Student: The target is an IS110 family transposase from Cytophagales: MQISVLTLEKLKDLQANRRRLLKSLQTIRTSSEELKQFDTSTAKLMDKINREAIRGLEKSLDKVDEQILTFIGEDETLKQKYDLMLSIKGVGKVLAAMLLVYTHGFNRLADSRKLACYSGVAPFTYESGTSIRGKTGVSQFANGELKRVLHMAAVSSVQHNPELHDYYKRKVEEGKNKMSVINAVRNKLLHRIVAVIKRGTPYELNLKNNL

The starting binder is: MKKYKDYEDYALRNLEGFLKAILGLFGPDDDIDEIIEWLKEEFGEEVVTKKLQRALKKEFERKRKEAEQ

Folding the sequences together gives this model.
């Protein structure tokens, strides 16, 4: 065992709680927005009433995130993998921490194809005649939260990663559909993440990336 | 985004902000209905609600008017 099983279980529990806090926050915000359609003054009052609850949820999210990073930093192997992922410009702290939990420190899904399928960014490939019943439908539910974060990393990369910015611009100038190019950037990030984990060295933006 | 380098965290806390950030990669001559259909394919209609679609159309129109000056 290279990574503490206990540490991974703690991180899993913190991520589950983070997910619950995010759901609560979204619920309160959605309810307030719906009321604005019927009564602006009452919606403003409800926003005022809910302000402390929203602040409390935001504070709890910050504390969960601090604790997640603390546990990652206390495990040498998790910290190394976390830093490797952050070496890729466009990969943020949230995505890196998520991947450590969902892959069990990259003891699972350490293959680009498997991780892409789990993340919902690759087509389901059971055309080979093998089908996975019921449970696969739930697993193919794909981690929607992870998929969303990967899309946001792709957006950030187009804006802040010079190599991926140039890739996006070039493909769009070639007449490619912008949405397809964004999906391709997302896939490139995923492949780069797996590559730095397998290689054990940080991502390097250089001539070797022209391919 | 201002100084915010961890944009993913912000997007998770604010679904509307997340979807508006994606619009930032599109210009005024792009088709907002096509973009919304793509978002629905990627995230599902449960996430990309009619309410959010209206918010995205308003944001897109605002950006278009700014670009026209």
């Amino acid at each position: 065992m290279q990574i503490s099983v206990l540490t991974l279980e703690k991180l899993k529990d913190l991520q589950a709680n983070r997910r619950r806090l995010l759901k609560s926050l979204q619920t309160i915000r959605t309810s307030s927005e719906e009321l604005k359609q019927f009564d602006t003054s009452t919606a403003k009052l409800m926003d005022k009433i809910n302000r402390e609850a929203i602040r409390g949820l935001e504070k709890s999210l910050d504390k969960v995130d601090e604790q997640i990073l603390t546990f990652i930093g206390e495990d040498e192997t998790l910290k190394q993998k976390y830093d490797l992922m952050l070496s890729i410009k466009g990969v943020g702290k949230v995505l890196a921490a998520m991947l450590l939990v969902y892959t069990h420190g990259f003891n699972r899904l350490a293959d680009s194809r498997k991780l892409a399928c789990y993340s919902g960014v690759a087509p389901f490939t059971y055309e080979s005649g093998t089908s996975i019943r019921g449970k696969t439908g739930v697993s193919q539910f794909a981690n929607g939260e992870l998929k969303r974060v990967l899309h946001m990393a792709a957006v950030s990369s187009v804006q802040h990663n010079p190599e991926l910015h140039d890739y996006y611009k070039r493909k769009v100038e070639e007449g490619k559909n912008k949405m397809s190019v964004i999906n391709a950037v997302r896939n490139k990030l995923l492949h780069r993440i797996v590559a730095v984990i397998k290689r054990g060295t940080p991502y390097e933006l250089n001539l070797k990336n022209n391919l | 985004m201002k100084k915010y380098k961890d944009y993913e965290d912000y997007a998770l806390r604010n679904l509307e902000g997340f979807l508006k950030a994606i619009l930032g990669l599109f210009g005024p001559d792009d088709d907002i209905d096509e973009i919304i259909e793509w978002l629905k394919e990627e995230f599902g209609e449960e996430v990309v609600t009619k309410k959010l679609q209206r918010a995205l159309k308003k944001e897109f129109e605002r950006k278009r008017k700014e670009a026209e000056q």

Tutor: All structures and binding outcomes here come from computation, not measurement.

Student: Verdict on L12I with L25Y?

Tutor: Predicted to be detrimental. Binder position 12 loses its hold on target Leu22 and Val149. Binder Leu25 sits against target Val155, Val158 and Ile182, whereas Tyr25 lands by Ala116 and Cys117 in a different pose. Tyrosine may be too bulky for the original patch, though either mutation could be responsible.

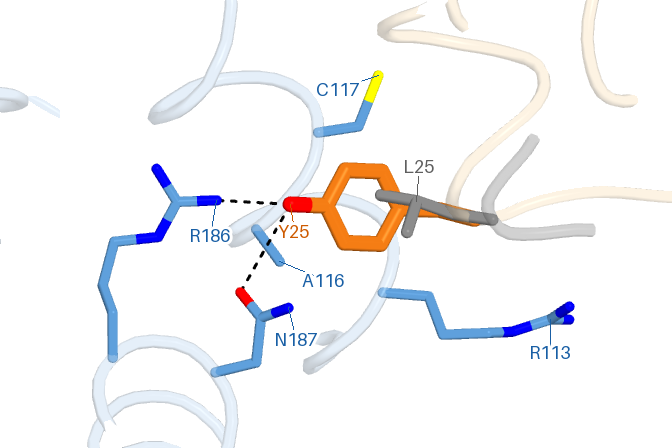
L25Y near target Arg113, Ala116, Cys117 and Arg186, with the old binder overlaid on the new pose (old side chain gray, new orange, target residues blue). Dashes in these pictures mark polar contacts in a single prediction; the text counts only contacts that most of the models share.

Student: By your best estimate, does D9P with R13V strengthen, weaken or preserve binding?

Tutor: Weakens, by this estimate. In the binder's first helix, Asp9 gives up a salt bridge to target Arg18, and Arg13 its bridges to Asp62 and Asp65. Valine's nonpolar contact with target Leu22 and Leu25 apparently cannot compensate, and proline may strain the helix.

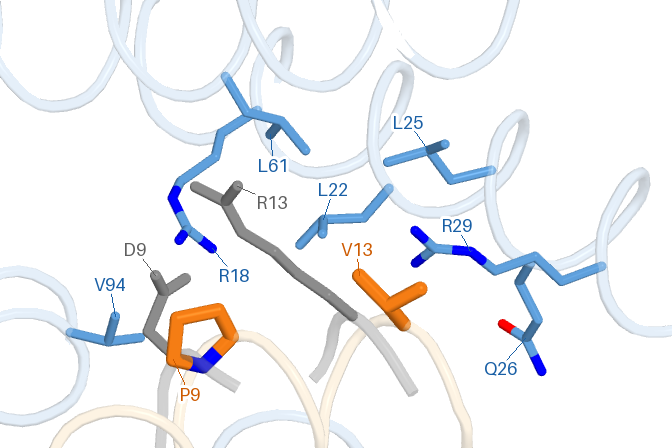
R13V and D9P with target Arg18, Leu22, Leu25 and Leu61.

Student: Following A11P and F26L, how does the mutant compare with the parent sequence?

Tutor: It is predicted to bind far worse. In the parent, binder Ala11 rests on target Met152, and loop residue Phe26 on target Lys178, Met179 and Ile182. The mutant cannot be placed reliably, so its contacts are unknown. Proline disrupting the first helix is one plausible cause.

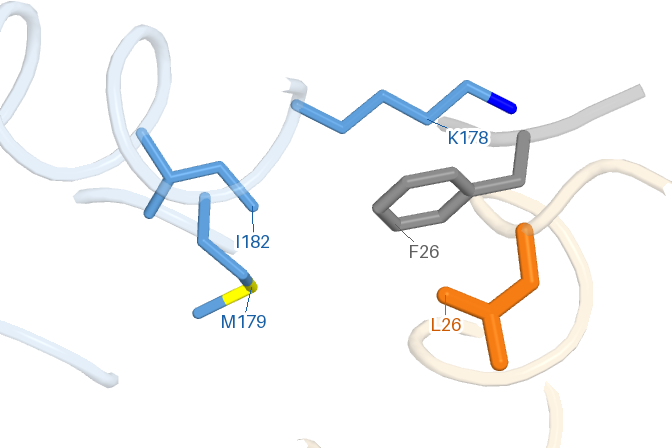
F26L with target Lys178, Met179 and Ile182.

Student: What's the likely effect of G27W with D30E?

Tutor: Likely no real change in modelled binding, so the parent stays. In this binder loop, Trp27 only grazes target Lys178, as glycine does. Glu30 still touches that lysine but lacks Asp30's salt bridge, which neighbouring binder Asp29 takes over, perhaps covering the loss.

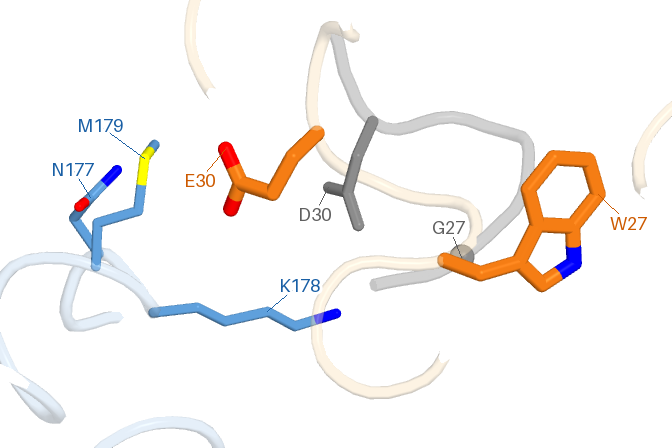
D30E and G27W near target Lys178, with the old binder overlaid on the new pose.

Student: How would you describe the impact of E8K, L12F and R13K?

Tutor: Negative, the prediction suggests. The pose shifts, binder position 8 leaves target Gly92, Val149 and Ala153, and position 12 leaves Leu22 and Val149. Lys13, though still positive, lacks arginine's bridges to target Asp62 and Asp65. The first helix seems dislodged, with no single mutation isolated as the cause.

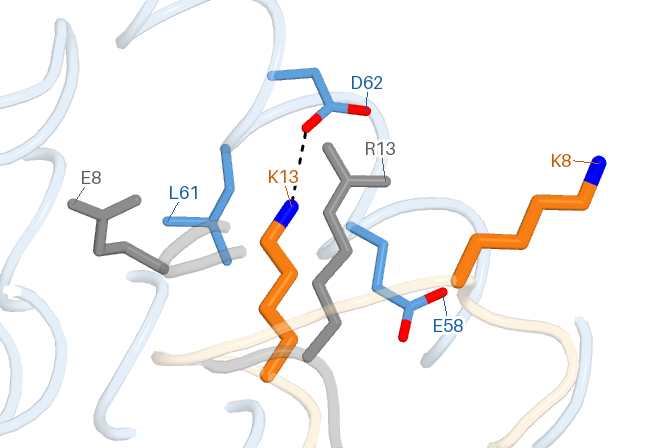
E8K and R13K with target Glu58, Leu61 and Asp62, the old binder overlaid on the new pose.

Student: Verdict on D6E, I22V and K51E?

Tutor: Neutral in the prediction, and not kept. Binder position 6 loses only glancing contacts, while Val22 settles against target Val155. Glu51 loses lysine's hydrogen bond to the backbone of target Glu33 and lies beside like-charged Glu34. New contacts elsewhere, including binder Tyr4 on target His160, may offset that.

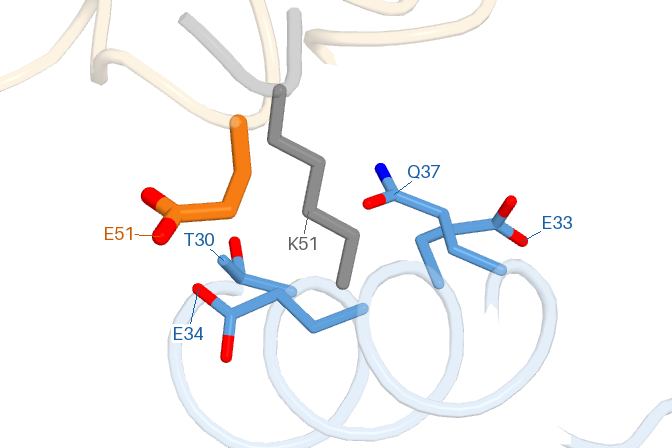
K51E with target Thr30, Glu33, Glu34 and Gln37.

Student: Would you estimate that F18L with I35L strengthens, weakens or preserves binding?

Tutor: Weakens, by this estimate. Phe18, in the binder's second helix, lies against target Arg148 and Met152, and leucine keeps only the methionine. Binder Leu35 makes fuller contact with target Met179. An aromatic face suits arginine, so losing it may cost something, though this pair cannot establish that.

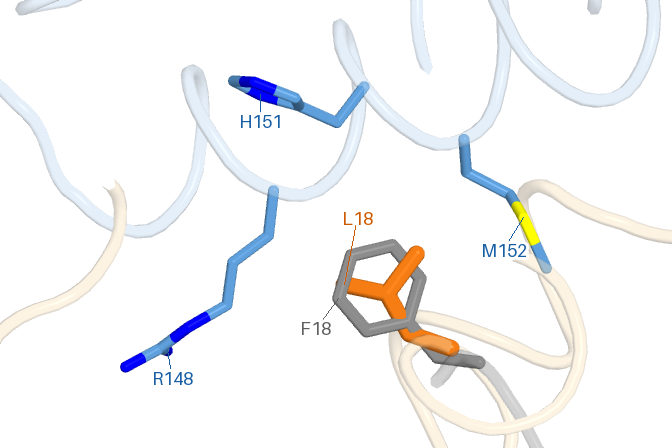
F18L with target Arg148, His151 and Met152.

Student: After K51A and Q53E, how does the mutant compare with the parent sequence?

Tutor: Its predicted binding is much worse. In the binder's fourth helix, Ala51 loses lysine's contacts with target Glu33 and Glu34, while Glu53 merely brushes Gln37. A more negative helix may suit this acidic patch poorly, but K51E is tolerated in an earlier mutant, so the size of the drop is unexplained.

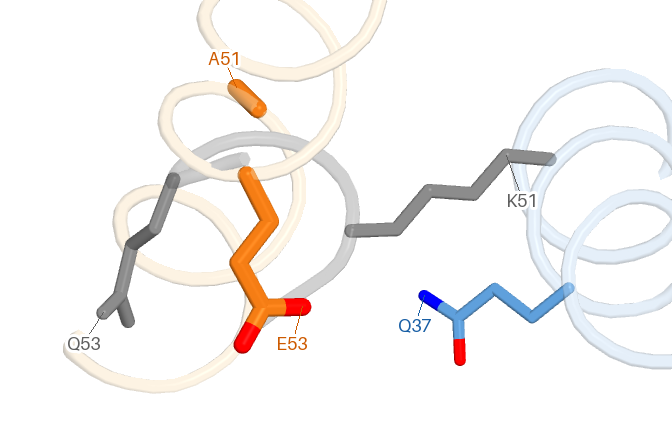
K51A and Q53E with target Gln37, the old binder overlaid on the new pose.

Student: What's the likely effect of A21L with W38Q?

Tutor: Likely a gain in computed binding, and this becomes the parent sequence. Binder Leu21 reaches target Met152, where alanine has no lasting contact. In the third helix, Gln38 keeps target Met179 but gives up tryptophan's contacts with His151, Ile182 and Asn183. Leucine's hydrophobic contact plausibly outweighs that loss, though neither mutation appears alone.

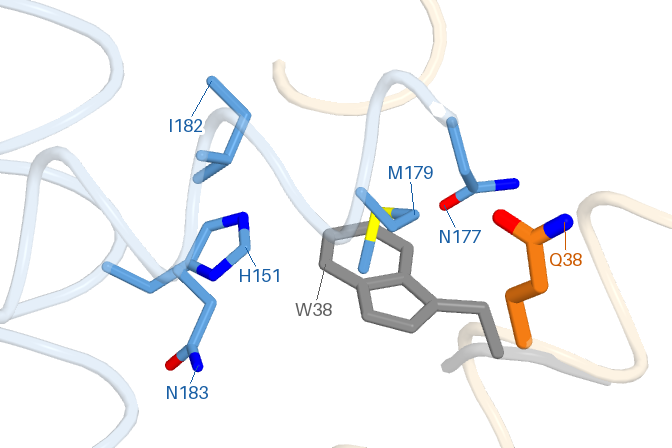
W38Q with target His151, Met179, Ile182 and Asn183.

Student: How would you describe the impact of E16P with F18L?

Tutor: Strongly negative, by prediction. Pro16 removes the binder's like-charge pairing with target Glu33, and Leu18 here retains both Arg148 and Met152, so local contacts don't explain it. Proline may distort the second helix and its surroundings, since binder Glu8 also loses target Val94.

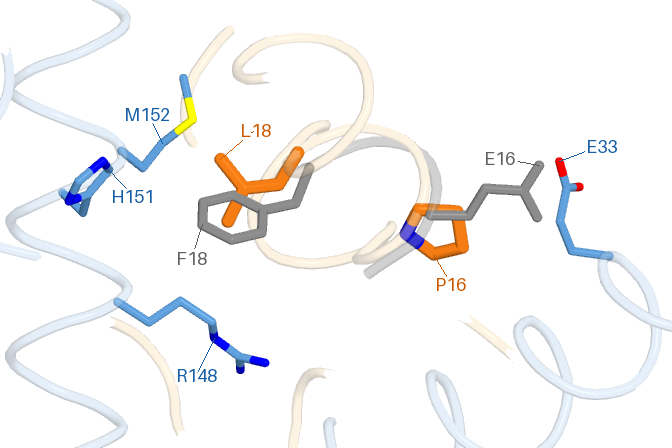
F18L and E16P with target Glu33, Arg148 and Met152.

Student: Verdict on E8D, L12V and L15Y?

Tutor: Detrimental, as modelled. Binder Glu8 hydrogen-bonds to the target backbone from Gly92 to Leu95, while Asp8 keeps that bond only at Leu95. Val12 just skims target Leu22, Glu145 and Val149, where leucine sits firmly. Tyr15 adds a hydrogen bond to target Arg148, but the lost reach may matter more.

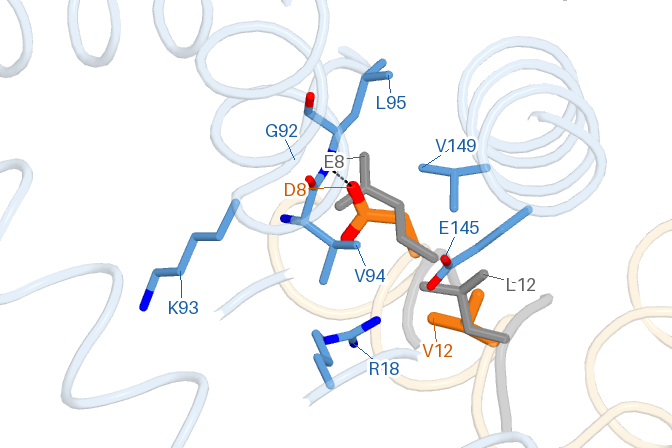
E8D and L12V with target Gly92 to Leu95, Glu145 and Val149.

Student: What is your estimate for R13N with F43L: stronger, weaker or preserved binding?

Tutor: Far weaker, by this estimate. Binder Leu43 keeps phenylalanine's partners, target Arg148 and His151. Asn13 touches target Leu22 but forfeits the bridges to Asp62 and Asp65, and binder Tyr7 loses contacts too. That points toward the loss of arginine's length and charge, without proving it.

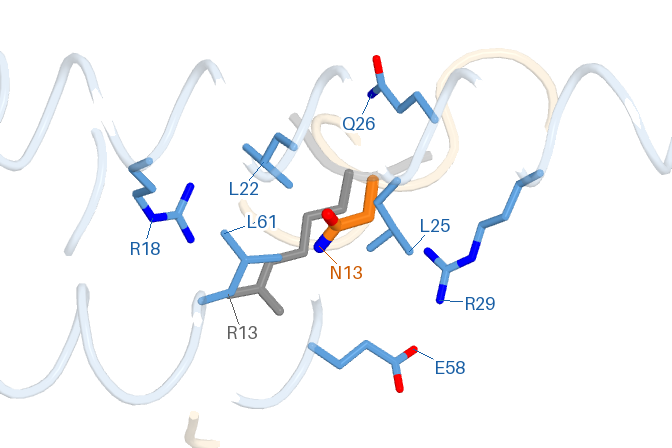
R13N with target Leu22, Leu25, Arg29 and Leu61.

Student: Following F18Q and L25T, how does the mutant compare with the parent sequence?

Tutor: It is expected to bind comparably, so the parent stands. Binder Gln18 leaves target Arg148 and scarcely reaches Met152. Thr25 retains leucine's partners and adds target Val158 and a backbone hydrogen bond to Tyr168. These changes may cancel, so a ring at 18 does not seem indispensable.

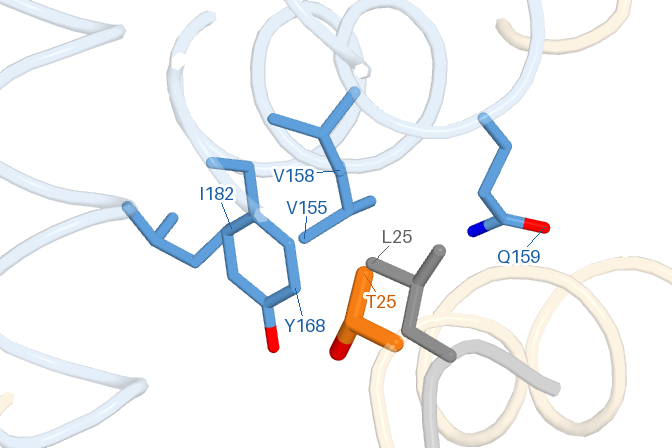
L25T with target Val155, Val158, Gln159, Tyr168 and Ile182.

Student: What's the likely effect of K3E with E16H?

Tutor: Likely a loss in predicted binding. Binder position 3 has no stable contact either way. His16 replaces a like-charge pairing with a hydrogen bond to target Glu33, which looks helpful. Binder Leu15 does leave target Arg148, but the contacts offer no clear explanation.

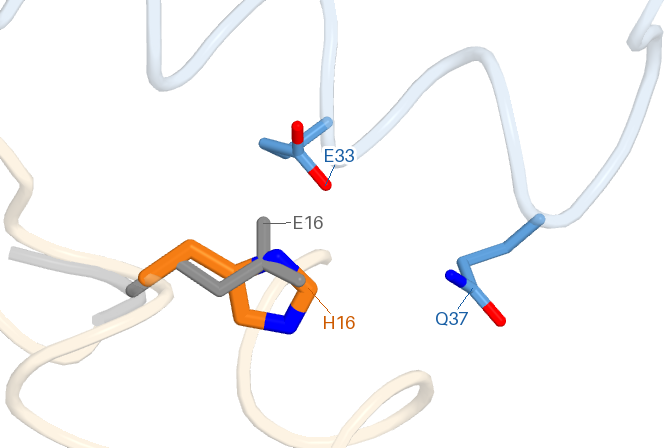
E16H with target Glu33 and Gln37.

Student: How would you describe the impact of E8D with V47I?

Tutor: Positive, by prediction, and both carry forward. The larger Ile47, in a binder loop, leans on target Arg148, which valine hardly reaches. Asp8 bonds to less of the target backbone than glutamate, but binder Asp6 moves onto target Gly92 and Lys93. Either added contact could contribute.

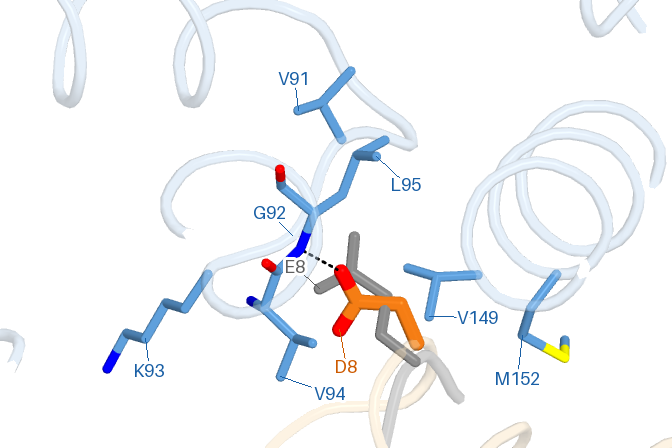
E8D with target Gly92 to Leu95 and Val149.

Student: Verdict on I22T, G24V and Q38W?

Tutor: Predicted to be beneficial, giving a new parent sequence. Binder Thr22 turns a packing contact with target His151 into a hydrogen bond, and Val24 reaches Gln159, which glycine does not. Restored Trp38 trades glutamine's hydrogen bond to target Asn177 for contact with His151 and Ile182, keeping Met179. Each change looks useful, but the credit cannot be divided.

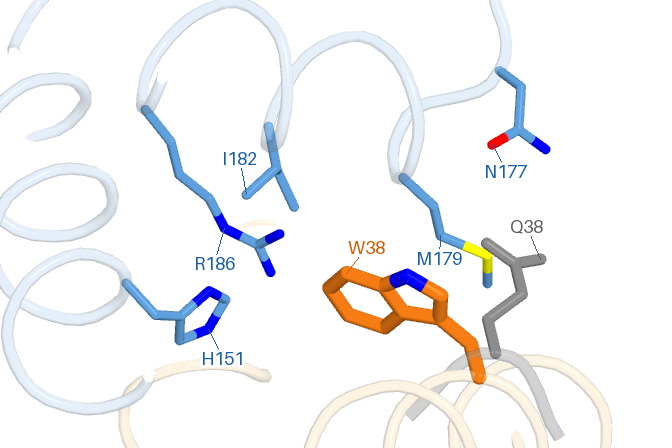
Q38W with target His151, Asn177, Met179 and Ile182.

Student: Would you expect D8E with V24S to strengthen, weaken or preserve binding?

Tutor: Preserve it, by this estimate, and the parent is retained. Binder Glu8 adds hydrogen bonds to the backbone of target Gly92 and Lys93, and Ser24 swaps valine's packing against Gln159 for a hydrogen bond. Extra hydrogen bonds need not help, perhaps because polar groups must shed water to form them.

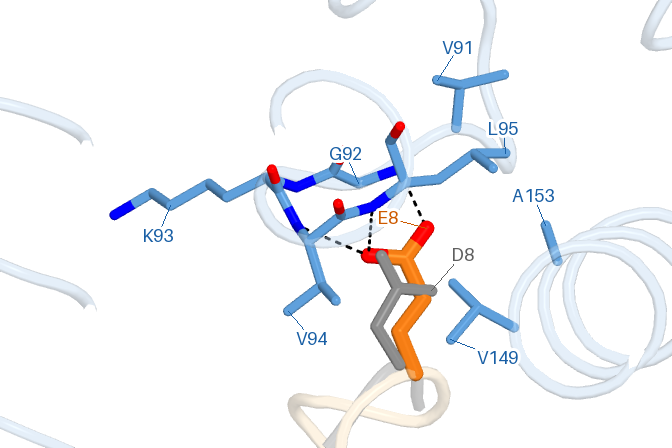
D8E with target Gly92 to Leu95, Val149 and Ala153.

Student: Following K2M and T22E, how does the mutant compare with the parent sequence?

Tutor: It is predicted to bind far worse. Binder position 2 stays off the interface, and Glu22, like threonine, hydrogen-bonds to target His151. However, binder Asp8 loses its bond to target Val94, and Ala11 leaves target Arg148. Accommodating a longer, charged side chain may displace the first helix, though that is an inference.

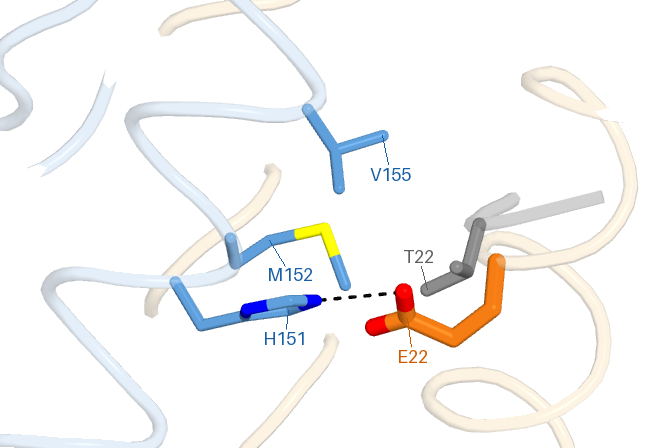
T22E with target His151, Met152 and Val155.

Student: Which design comes out best overall?

Tutor: The one carrying E8D, A21L, I22T, G24V and V47I, with Trp38 restored. It is predicted to bind far better than the start, with a confidently modelled interface: MKKYKDYDDYALRNLEGFLKLTLVLFGPDDDIDEIIEWLKEEFGEEIVTKKLQRALKKEFERKRKEAEQ

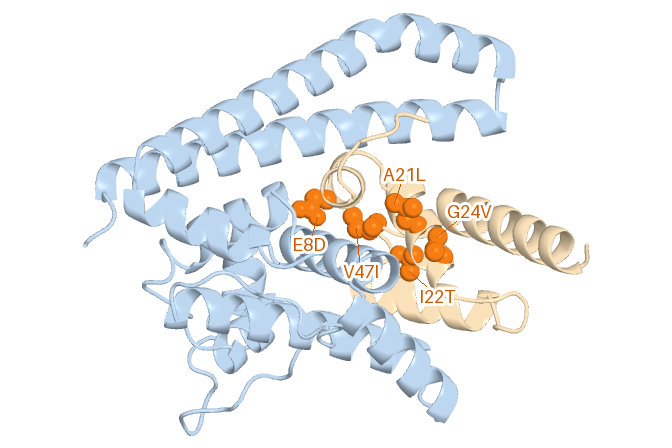
The final complex, with the target pale blue, the binder pale orange and side chains that differ from the start as orange spheres.

Student: What does this target want from a binder?

Tutor: The mutations come in groups, so individual preferences are inferred. On the binder's first helix, the predictions favor either acidic residue at 8, facing the target backbone around Val94 and Leu95. They also favor Leu12 against target Leu22 and Val149, and Arg13 bridging to target Asp62 and Asp65.

Further along, they favor nonpolar cover for target Met152 from binder Ala11, Phe18 and Leu21, and a modest side chain at 25, leucine or possibly threonine, against target Val155 and Ile182. The best design puts small, polar Thr22 by target His151, Val24 on target Gln159 and Ile47 on target Arg148. Its Phe26 and Trp38 cover target Met179 and Ile182, although glutamine can serve at 38.

The predictions disfavor mutants with proline in the first two helices, lysine at 8, replacements for Leu12 or Arg13, leucine at 18, glutamate at 22, tyrosine at 25, or K51A paired with Q53E. On the whole, they favor adding well-fitting contacts while keeping the first helix anchored.